User: A loop phenylalanine, set among largely nonpolar helix residues, marks a site on succinate dehydrogenase from Paracoccaceae. What does a nanobody need to bind there?

The target sequence, possibly a single domain, is: MLRVGIMIGFVALAGCGGGAVQQSAEDVARAAAKTVVNTAVQSQFPALNASMVTDCIIDNASLDEVLLISKDAVTASPTAQTIAMVSDIANRPGTIQCFADKGTALLAK

The starting nanobody is: QVQLQESGGGLVQPGGSLRLSCAASGTISGLNPMGWYRQAPGKERELVASIRTFDNIKYAESVEGRFTISRDNVKNTLYLQMNSLKPEDTAMYYCRDRLTNSWGQGTQVTVSS

The predicted pose of the binder on its target:
Amino acid sequence: MLRVGIMIGFVALAGCGGGAVQQSAEDVARAAAKTVVNTAVQSQFPALNASMVTDCIIDNASLDEVLLISKDAVTASPTAQTIAMVSDIANRPGTIQCFADKGTALLAK
Amino acid sequence: QVQLQESGGGLVQPGGSLRLSCAASGTISGLNPMGWYRQAPGKERELVASIRTFDNIKYAESVEGRFTISRDNVKNTLYLQMNSLKPEDTAMYYCRDRLTNSWGQGTQVTVSS
């Protein structure tokens, strides 16, 4: 009595384009997240090279975290949730090692 | 290397308060994970409170709610506000820079009636 519809083909289109679109969106989000993190780093560590500190933090963030941080780029300052997330990332073993590896280079402006 | 100088210890009655300070030189201001540790007579040195990059803070269970760690990145000074002090808080208190593994010389805290 009731005809079951045939599931046609949108799966193939979505699957084919995801990689390239993902990379472009990730690059945009990462740049926006760096702006947000730079603001927080400049505020917290005025004597340091903010871009170097930021690079260590963002390089150790997951894509999901980068995307969440990037949403604050449209505000004048990072939200409390974003500051907490940035702080968590900054204290990961990989991020701490990044700071240690750069050493006094972090003082170069 | 990093040089750390603690101050603010002393004798206080139970329920009293003290504020410890740790002046740091040579540290990368605000970036270094730092902490307060204590050692009571006959015991191992134990973590009391840590403050890490972006003021990520942890406390020992025995002091949570009573002690507050903070840091002034402009003055390069680490603080420990100690409220509701108990006799079991009696110990030598040490400041540590965990990035450089540097220790201060300690400041004595004695809680006694």

Model: Every structure and outcome here is computed, and none is measured in an assay. That phenylalanine is the target's Phe45. Numbering runs sequentially along each chain, with no antibody scheme. Each round mutates the parent, meaning the best nanobody so far.

User: Does binding survive p.Leu31Gly in CDR1 and p.Asp55Asn in CDR2 intact?

Model: The starting nanobody has no reliable pose, so the old contacts are unknown. No, predicted binding weakens. The variant cannot be placed reliably either, which leaves the loss unexplained.

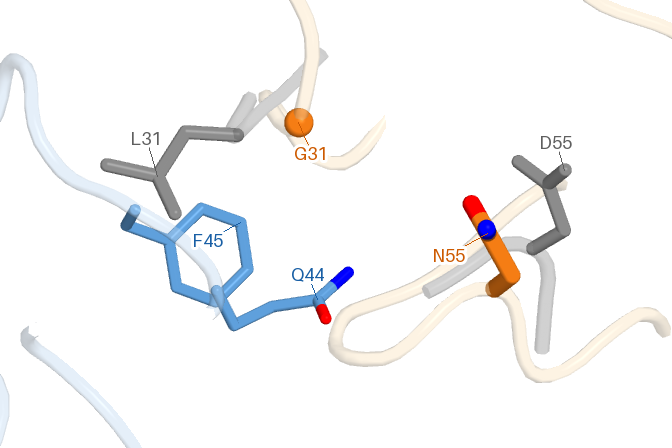
The p.Leu31Gly and p.Asp55Asn mutations near target Gln44 and Phe45, with the old binder overlaid on the new pose, old side chains gray, new ones orange and target residues blue. Each close-up shows one of several predicted models, with close polar atoms joined by dashes; some don't hold up in repeat predictions, and the text doesn't count them.

User: Would p.Phe54Tyr and p.Asp55Lys, both in CDR2, leave it binding any differently from the parent?

Model: Again, neither old residue has dependable contacts. Yes, it is predicted to bind more weakly. The pose remains too uncertain to suggest why, and the starting sequence stays the parent.

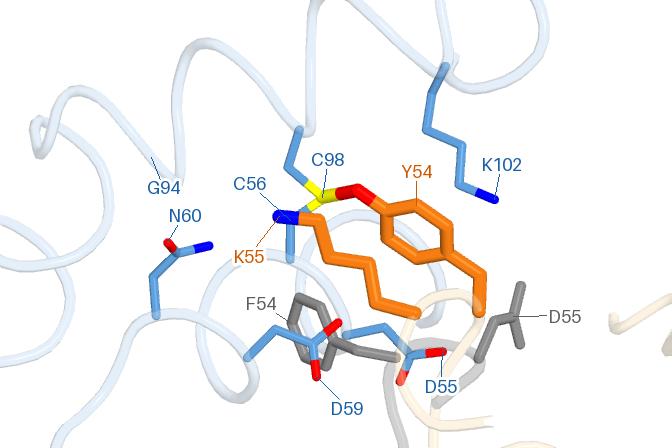
The p.Phe54Tyr and p.Asp55Lys mutations near target Asp55, Asp59 and Lys102, with the old binder overlaid on the new pose.

User: Would p.Thr53Val in CDR2 with p.Leu99Gln in CDR3 help or hurt the interaction?

Model: Neither old residue has a known partner. The pair is predicted to help, and both mutations carry forward. A pose emerges in which binder Val53 rests against target Phe45, Ala90, Asn91 and Phe99, with a backbone hydrogen bond to Asn91. Binder Gln99 just grazes target Ala100. Trading threonine's hydroxyl for a methyl plausibly suits this mostly nonpolar patch, though either mutation could be responsible.

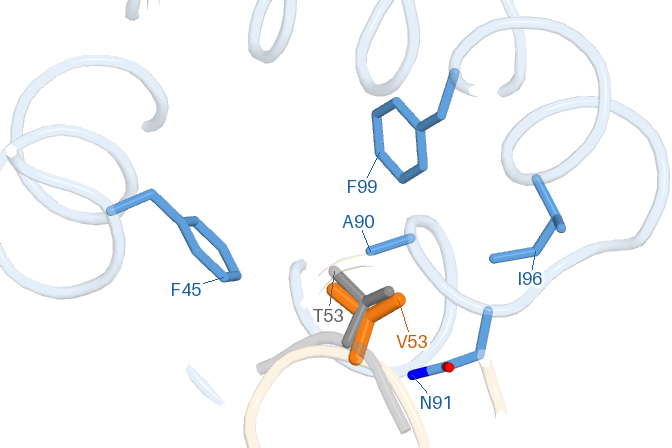
The p.Thr53Val mutation among target Phe45, Ala90, Asn91 and Phe99.

User: With p.Pro33Ile in CDR1 and p.Phe54Asn, would you call the result a stronger or weaker binder?

Model: Binder Pro33 brushes target Ile96, while Phe54 nestles among target Ala40, Val41, Gln44, Phe45, Ile57, Val86, Ser87 and Ala90. Much weaker, by prediction. No reliable pose remains. A small polar amide probably fills that hydrophobic pocket poorly, and losing proline may also loosen CDR1.

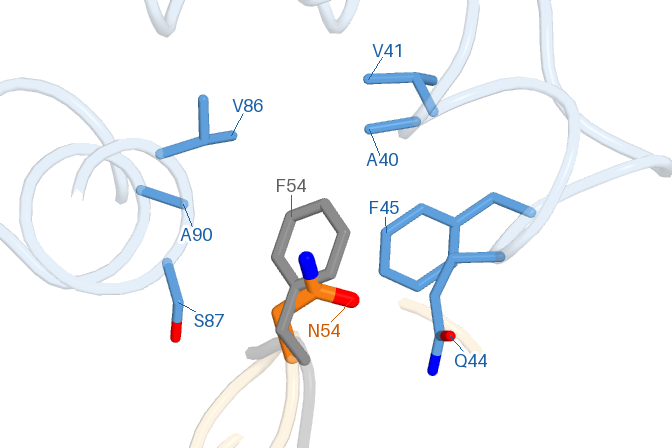
The p.Phe54Asn variant overlaid on the earlier pose, near target Ala40, Phe45 and Val86.

User: Does binding survive p.Asn101Gly in CDR3 intact?

Model: Binder Asn101 has no consistent contact with the target. Yes, predicted binding is essentially intact. Glycine finds no partner either, which probably explains the indifference. The mutation is not kept.

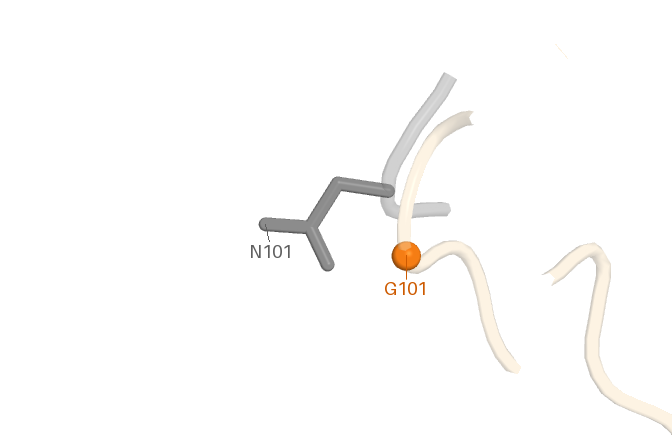
The p.Asn101Gly mutation, with no target residue near enough to draw.

User: Would p.Val53Ser with p.Asp55Asn make it bind any differently?

Model: Binder Val53 sits against target Phe45, Ala90, Asn91 and Phe99, and binder Asp55 skims target Gln44. Yes, modelled binding is weaker. The pose becomes uncertain. Serine may be too small and polar for that patch, but its effect cannot be separated from the lost charge at 55.

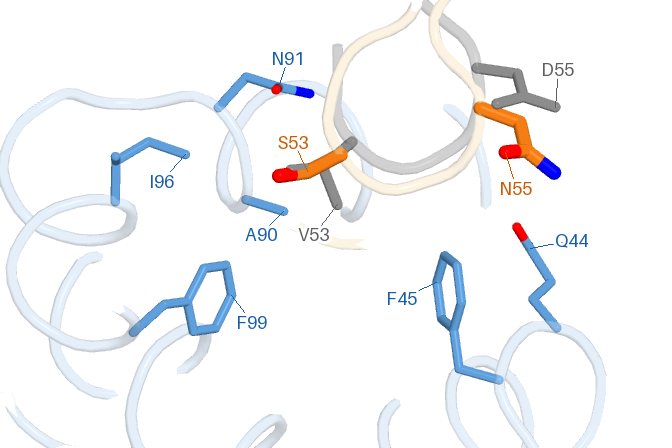
The p.Val53Ser and p.Asp55Asn mutations beside target Gln44, Phe45, Asn91 and Phe99.

User: Would p.Ser29Leu in CDR1 help or hurt?

Model: Binder Ser29 lightly touches target Phe45. The mutation is predicted to help and joins the parent. Leucine itself makes no lasting contact, but neighbouring Ile28 now leans on target Leu106 in place of Gly103. The benefit may therefore be indirect, through a loop shift that brings nonpolar side chains together.

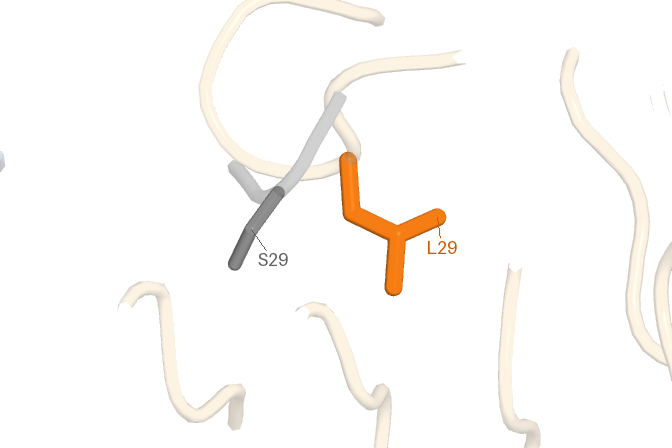
The p.Ser29Leu mutation, with no target residue within drawing range.

User: Does p.Ile28Met make a stronger or weaker binder?

Model: Binder Ile28 lies against target Leu48, Leu106 and Leu107. Weaker, as computed, so isoleucine stays. Methionine keeps Leu48 and Leu107 but loses Leu106. Its flexible, unbranched chain probably fits this leucine cluster less snugly.

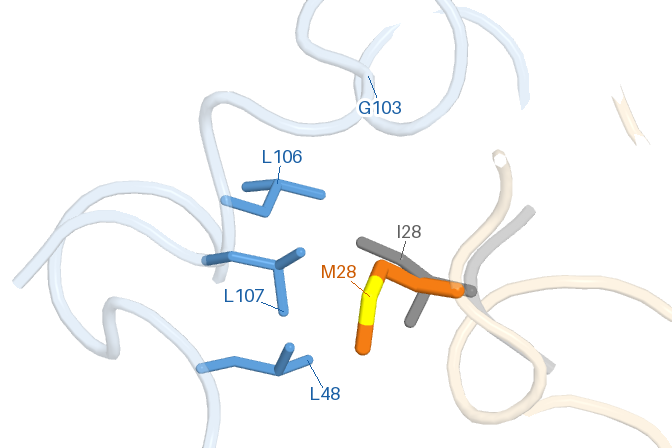
The p.Ile28Met mutation beside target Leu48, Leu106 and Leu107.

User: Does binding survive p.Asn32Lys in CDR1 and p.Asn56Val in CDR2 intact?

Model: Binder Asn32 grazes target Ile96, and Asn56 grazes target Ser87 and Asn91. Yes, and predicted binding improves, making this the new parent. Lys32 has no persistent partner, while Val56 keeps the same light touches. These contacts do not explain the gain.

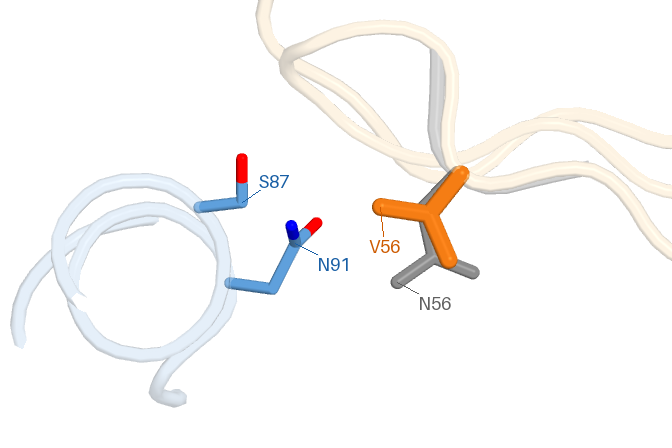
The p.Asn56Val mutation near target Ser87 and Asn91.

User: Would p.Arg52Leu in CDR2 with p.Gln99Leu leave it binding any differently from that parent?

Model: Binder Arg52 rests on target Asn91, and binder Gln99 now meets target Ile96. Yes, it is expected to bind more weakly. Both leucines keep those partners, so the contacts offer no clear cause. Polar side chains may be better suited to one or both positions.

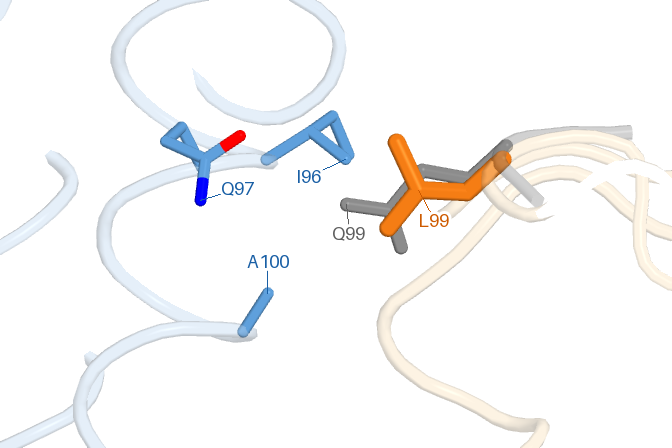
The p.Gln99Leu mutation near target Ile96, Gln97 and Ala100.

User: Would p.Ile28Tyr with p.Phe54Tyr help or hurt?

Model: Binder Ile28 contacts the three target leucines, and Phe54 occupies the pocket of target Ala40, Gln44, Phe45, Ile57, Val86, Ser87 and Ala90. The pair hurts predicted binding. Tyr28 misses target Leu106. Tyr54 hydrogen bonds to the backbone of target Ala40 but loses Ile57 and Ala90. The new bond apparently fails to repay the nonpolar packing lost across both positions.

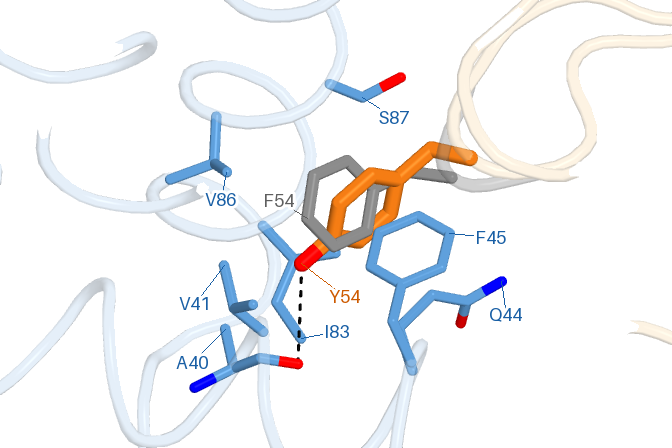
The p.Phe54Tyr mutation among target Ala40, Gln44, Phe45 and Val86.

User: If p.Ile28Leu and p.Pro33Asn were made, would the binder be stronger or weaker?

Model: Binder Ile28 touches target Leu48, Leu106 and Leu107, and in this parent Pro33 presses against target Ile96. Far weaker, according to the prediction. Leu28 gives up target Leu48, and Asn33 holds no steady contact. Proline may supply both a nonpolar surface and loop rigidity, though the damage could come from either mutation.

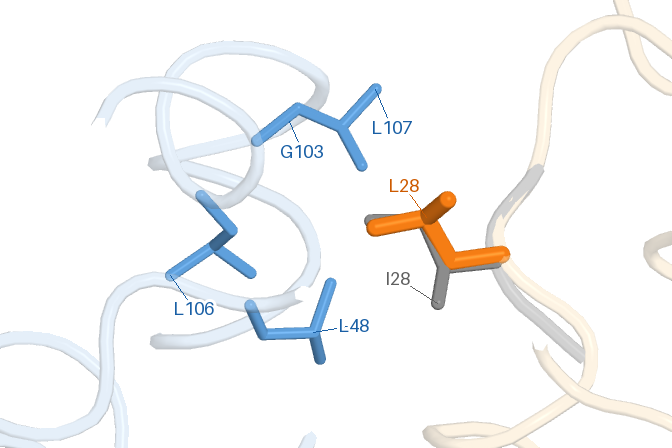
The p.Ile28Leu mutation beside target Leu48, Leu106 and Leu107.

User: Does binding come through p.Pro33Arg and p.Phe54Trp intact?

Model: Binder Pro33 sits on target Ile96, and Phe54 reaches target Ile57 in its pocket. No, predicted binding weakens sharply. The nanobody no longer has a trustworthy placement. Tryptophan may be too bulky for the pocket, and charged arginine may be a poor partner for Ile96.

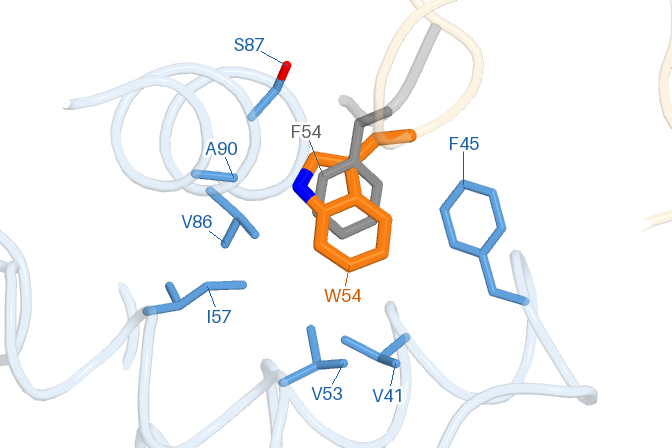
The p.Phe54Trp mutation among target Val41, Phe45, Ile57 and Val86.

User: Would p.Leu31Phe with p.Phe54Leu change how it binds?

Model: Binder Leu31 tucks against target Phe45, Leu48, Val53 and Phe99, while binder Phe54 fills its pocket. Yes, computed binding is much weaker. No dependable pose survives. The swap preserves overall composition, which suggests that shape matters as well as hydrophobicity: phenylalanine may crowd one spot, or leucine underfill the other.

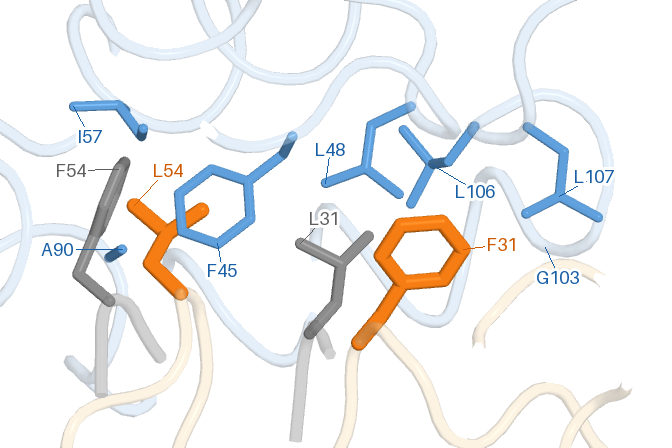
The p.Phe54Leu and p.Leu31Phe mutations near target Phe45, Leu48, Ile57 and Ala90.

User: Would p.Leu31Ile with p.Asp55Ala help or hurt the interaction?

Model: Binder Leu31 meets target Phe45, Leu48, Val53 and Phe99, and binder Asp55 only brushes target Gln44. They are predicted to hurt badly. Ile31 retains the two phenylalanines but loses target Leu48 and Val53, and Ala55 has no regular partner. Binder Val53 gains a backbone hydrogen bond to target Ser87, which does not rescue the design. Branching nearer the backbone may shorten the reach of position 31, although removing the aspartate could also contribute.

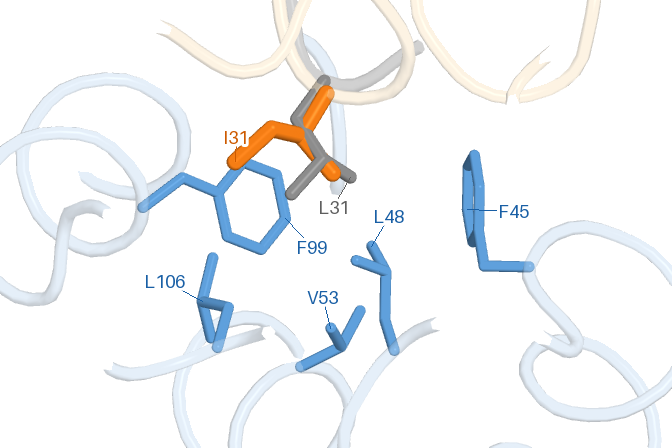
The p.Leu31Ile mutation among target Phe45, Leu48, Val53 and Phe99.

User: With p.Phe54Asp alone, would you call it a stronger or weaker binder?

Model: The binder's Phe54 ring lies among target residues including Phe45, Ile57, Val86 and Ala90. Far weaker, as modelled. The variant has no convincing pose. This round isolates position 54, and the likely cost is losing the ring's packing while offering a charge to a hydrophobic pocket.

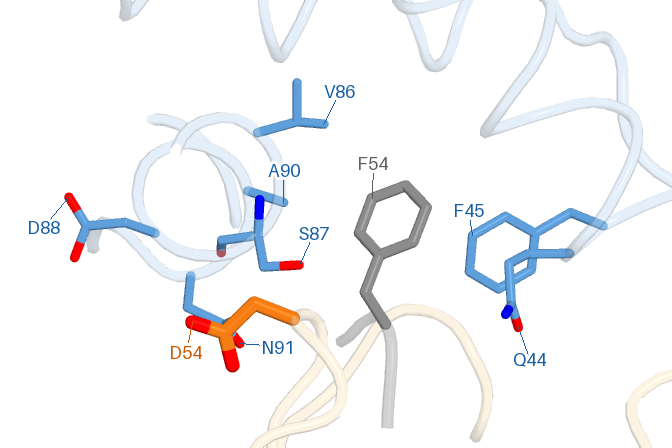
The p.Phe54Asp variant overlaid on the earlier pose, near target Phe45, Val86, Ser87 and Ala90.

User: Does binding survive p.Gly30Leu in CDR1 intact?

Model: Binder Gly30 makes glancing contact with target Phe45. No, predicted binding weakens. Leu30 settles against Phe45, but neighbouring Leu31 loses target Val53. Glycine's small size or flexibility may be what lets Leu31 seat fully.

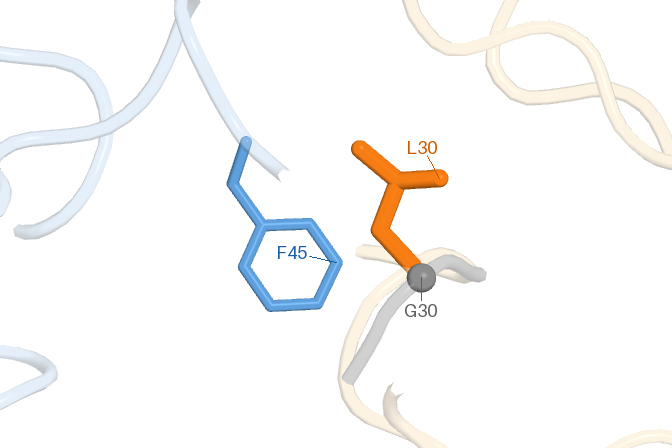
The p.Gly30Leu mutation beside target Phe45.

User: Which design comes out best overall?

Model: It is the parent carrying p.Ser29Leu, p.Asn32Lys, p.Thr53Val, p.Asn56Val and p.Leu99Gln. It is predicted to bind far better than the start, with moderate confidence in the modelled interface.

Its sequence is: QVQLQESGGGLVQPGGSLRLSCAASGTILGLKPMGWYRQAPGKERELVASIRVFDVIKYAESVEGRFTISRDNVKNTLYLQMNSLKPEDTAMYYCRDRQTNSWGQGTQVTVSS

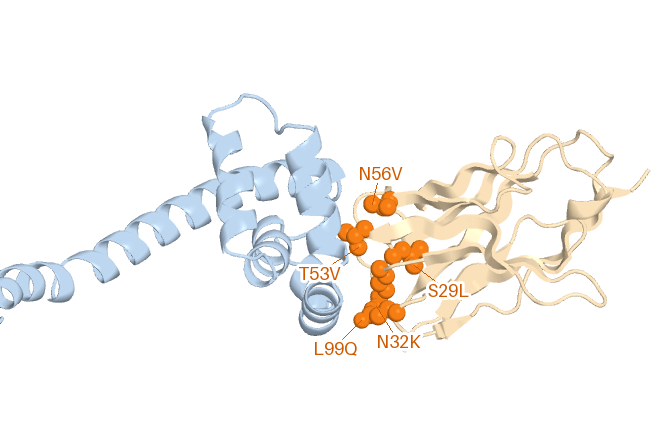
The whole final complex, with the target pale blue, the binder pale orange and side chains that differ from the start as orange spheres.

User: What does this target want from a binder?

Model: The predictions favor closely fitted nonpolar side chains from CDR1 and CDR2 around target Phe45. In CDR2, that means phenylalanine at 54 for the pocket containing target Ile57 and Val86. Beside it, valine at 53 meets target Ala90 and Phe99 and makes a backbone hydrogen bond to Asn91.

In CDR1, they favor isoleucine at 28 for the target's leucine cluster, leucine at 31 reaching target Leu48 and Val53, and proline at 33 against target Ile96. Binder Leu29 and Gly30 seem to help by positioning that loop. Polar binder residues complete the interface: Arg52 meets target Asn91, Gln99 meets target Ile96, and framework Asn73 rests on target Phe45 while hydrogen bonding to the backbone of Gln44.

The clearest things to avoid, each tried alone, are aspartate at 54, methionine at 28 and leucine at 30. The preferences at 31, 33 and 53 are less certain because they rest on paired mutations. Across these predictions, even similar side chains are risky substitutes in the nonpolar core, and a new contact or hydrogen bond does not pay when existing packing is lost, unless, as with Ile28's move to target Leu106, a better nonpolar partner seems to take its place.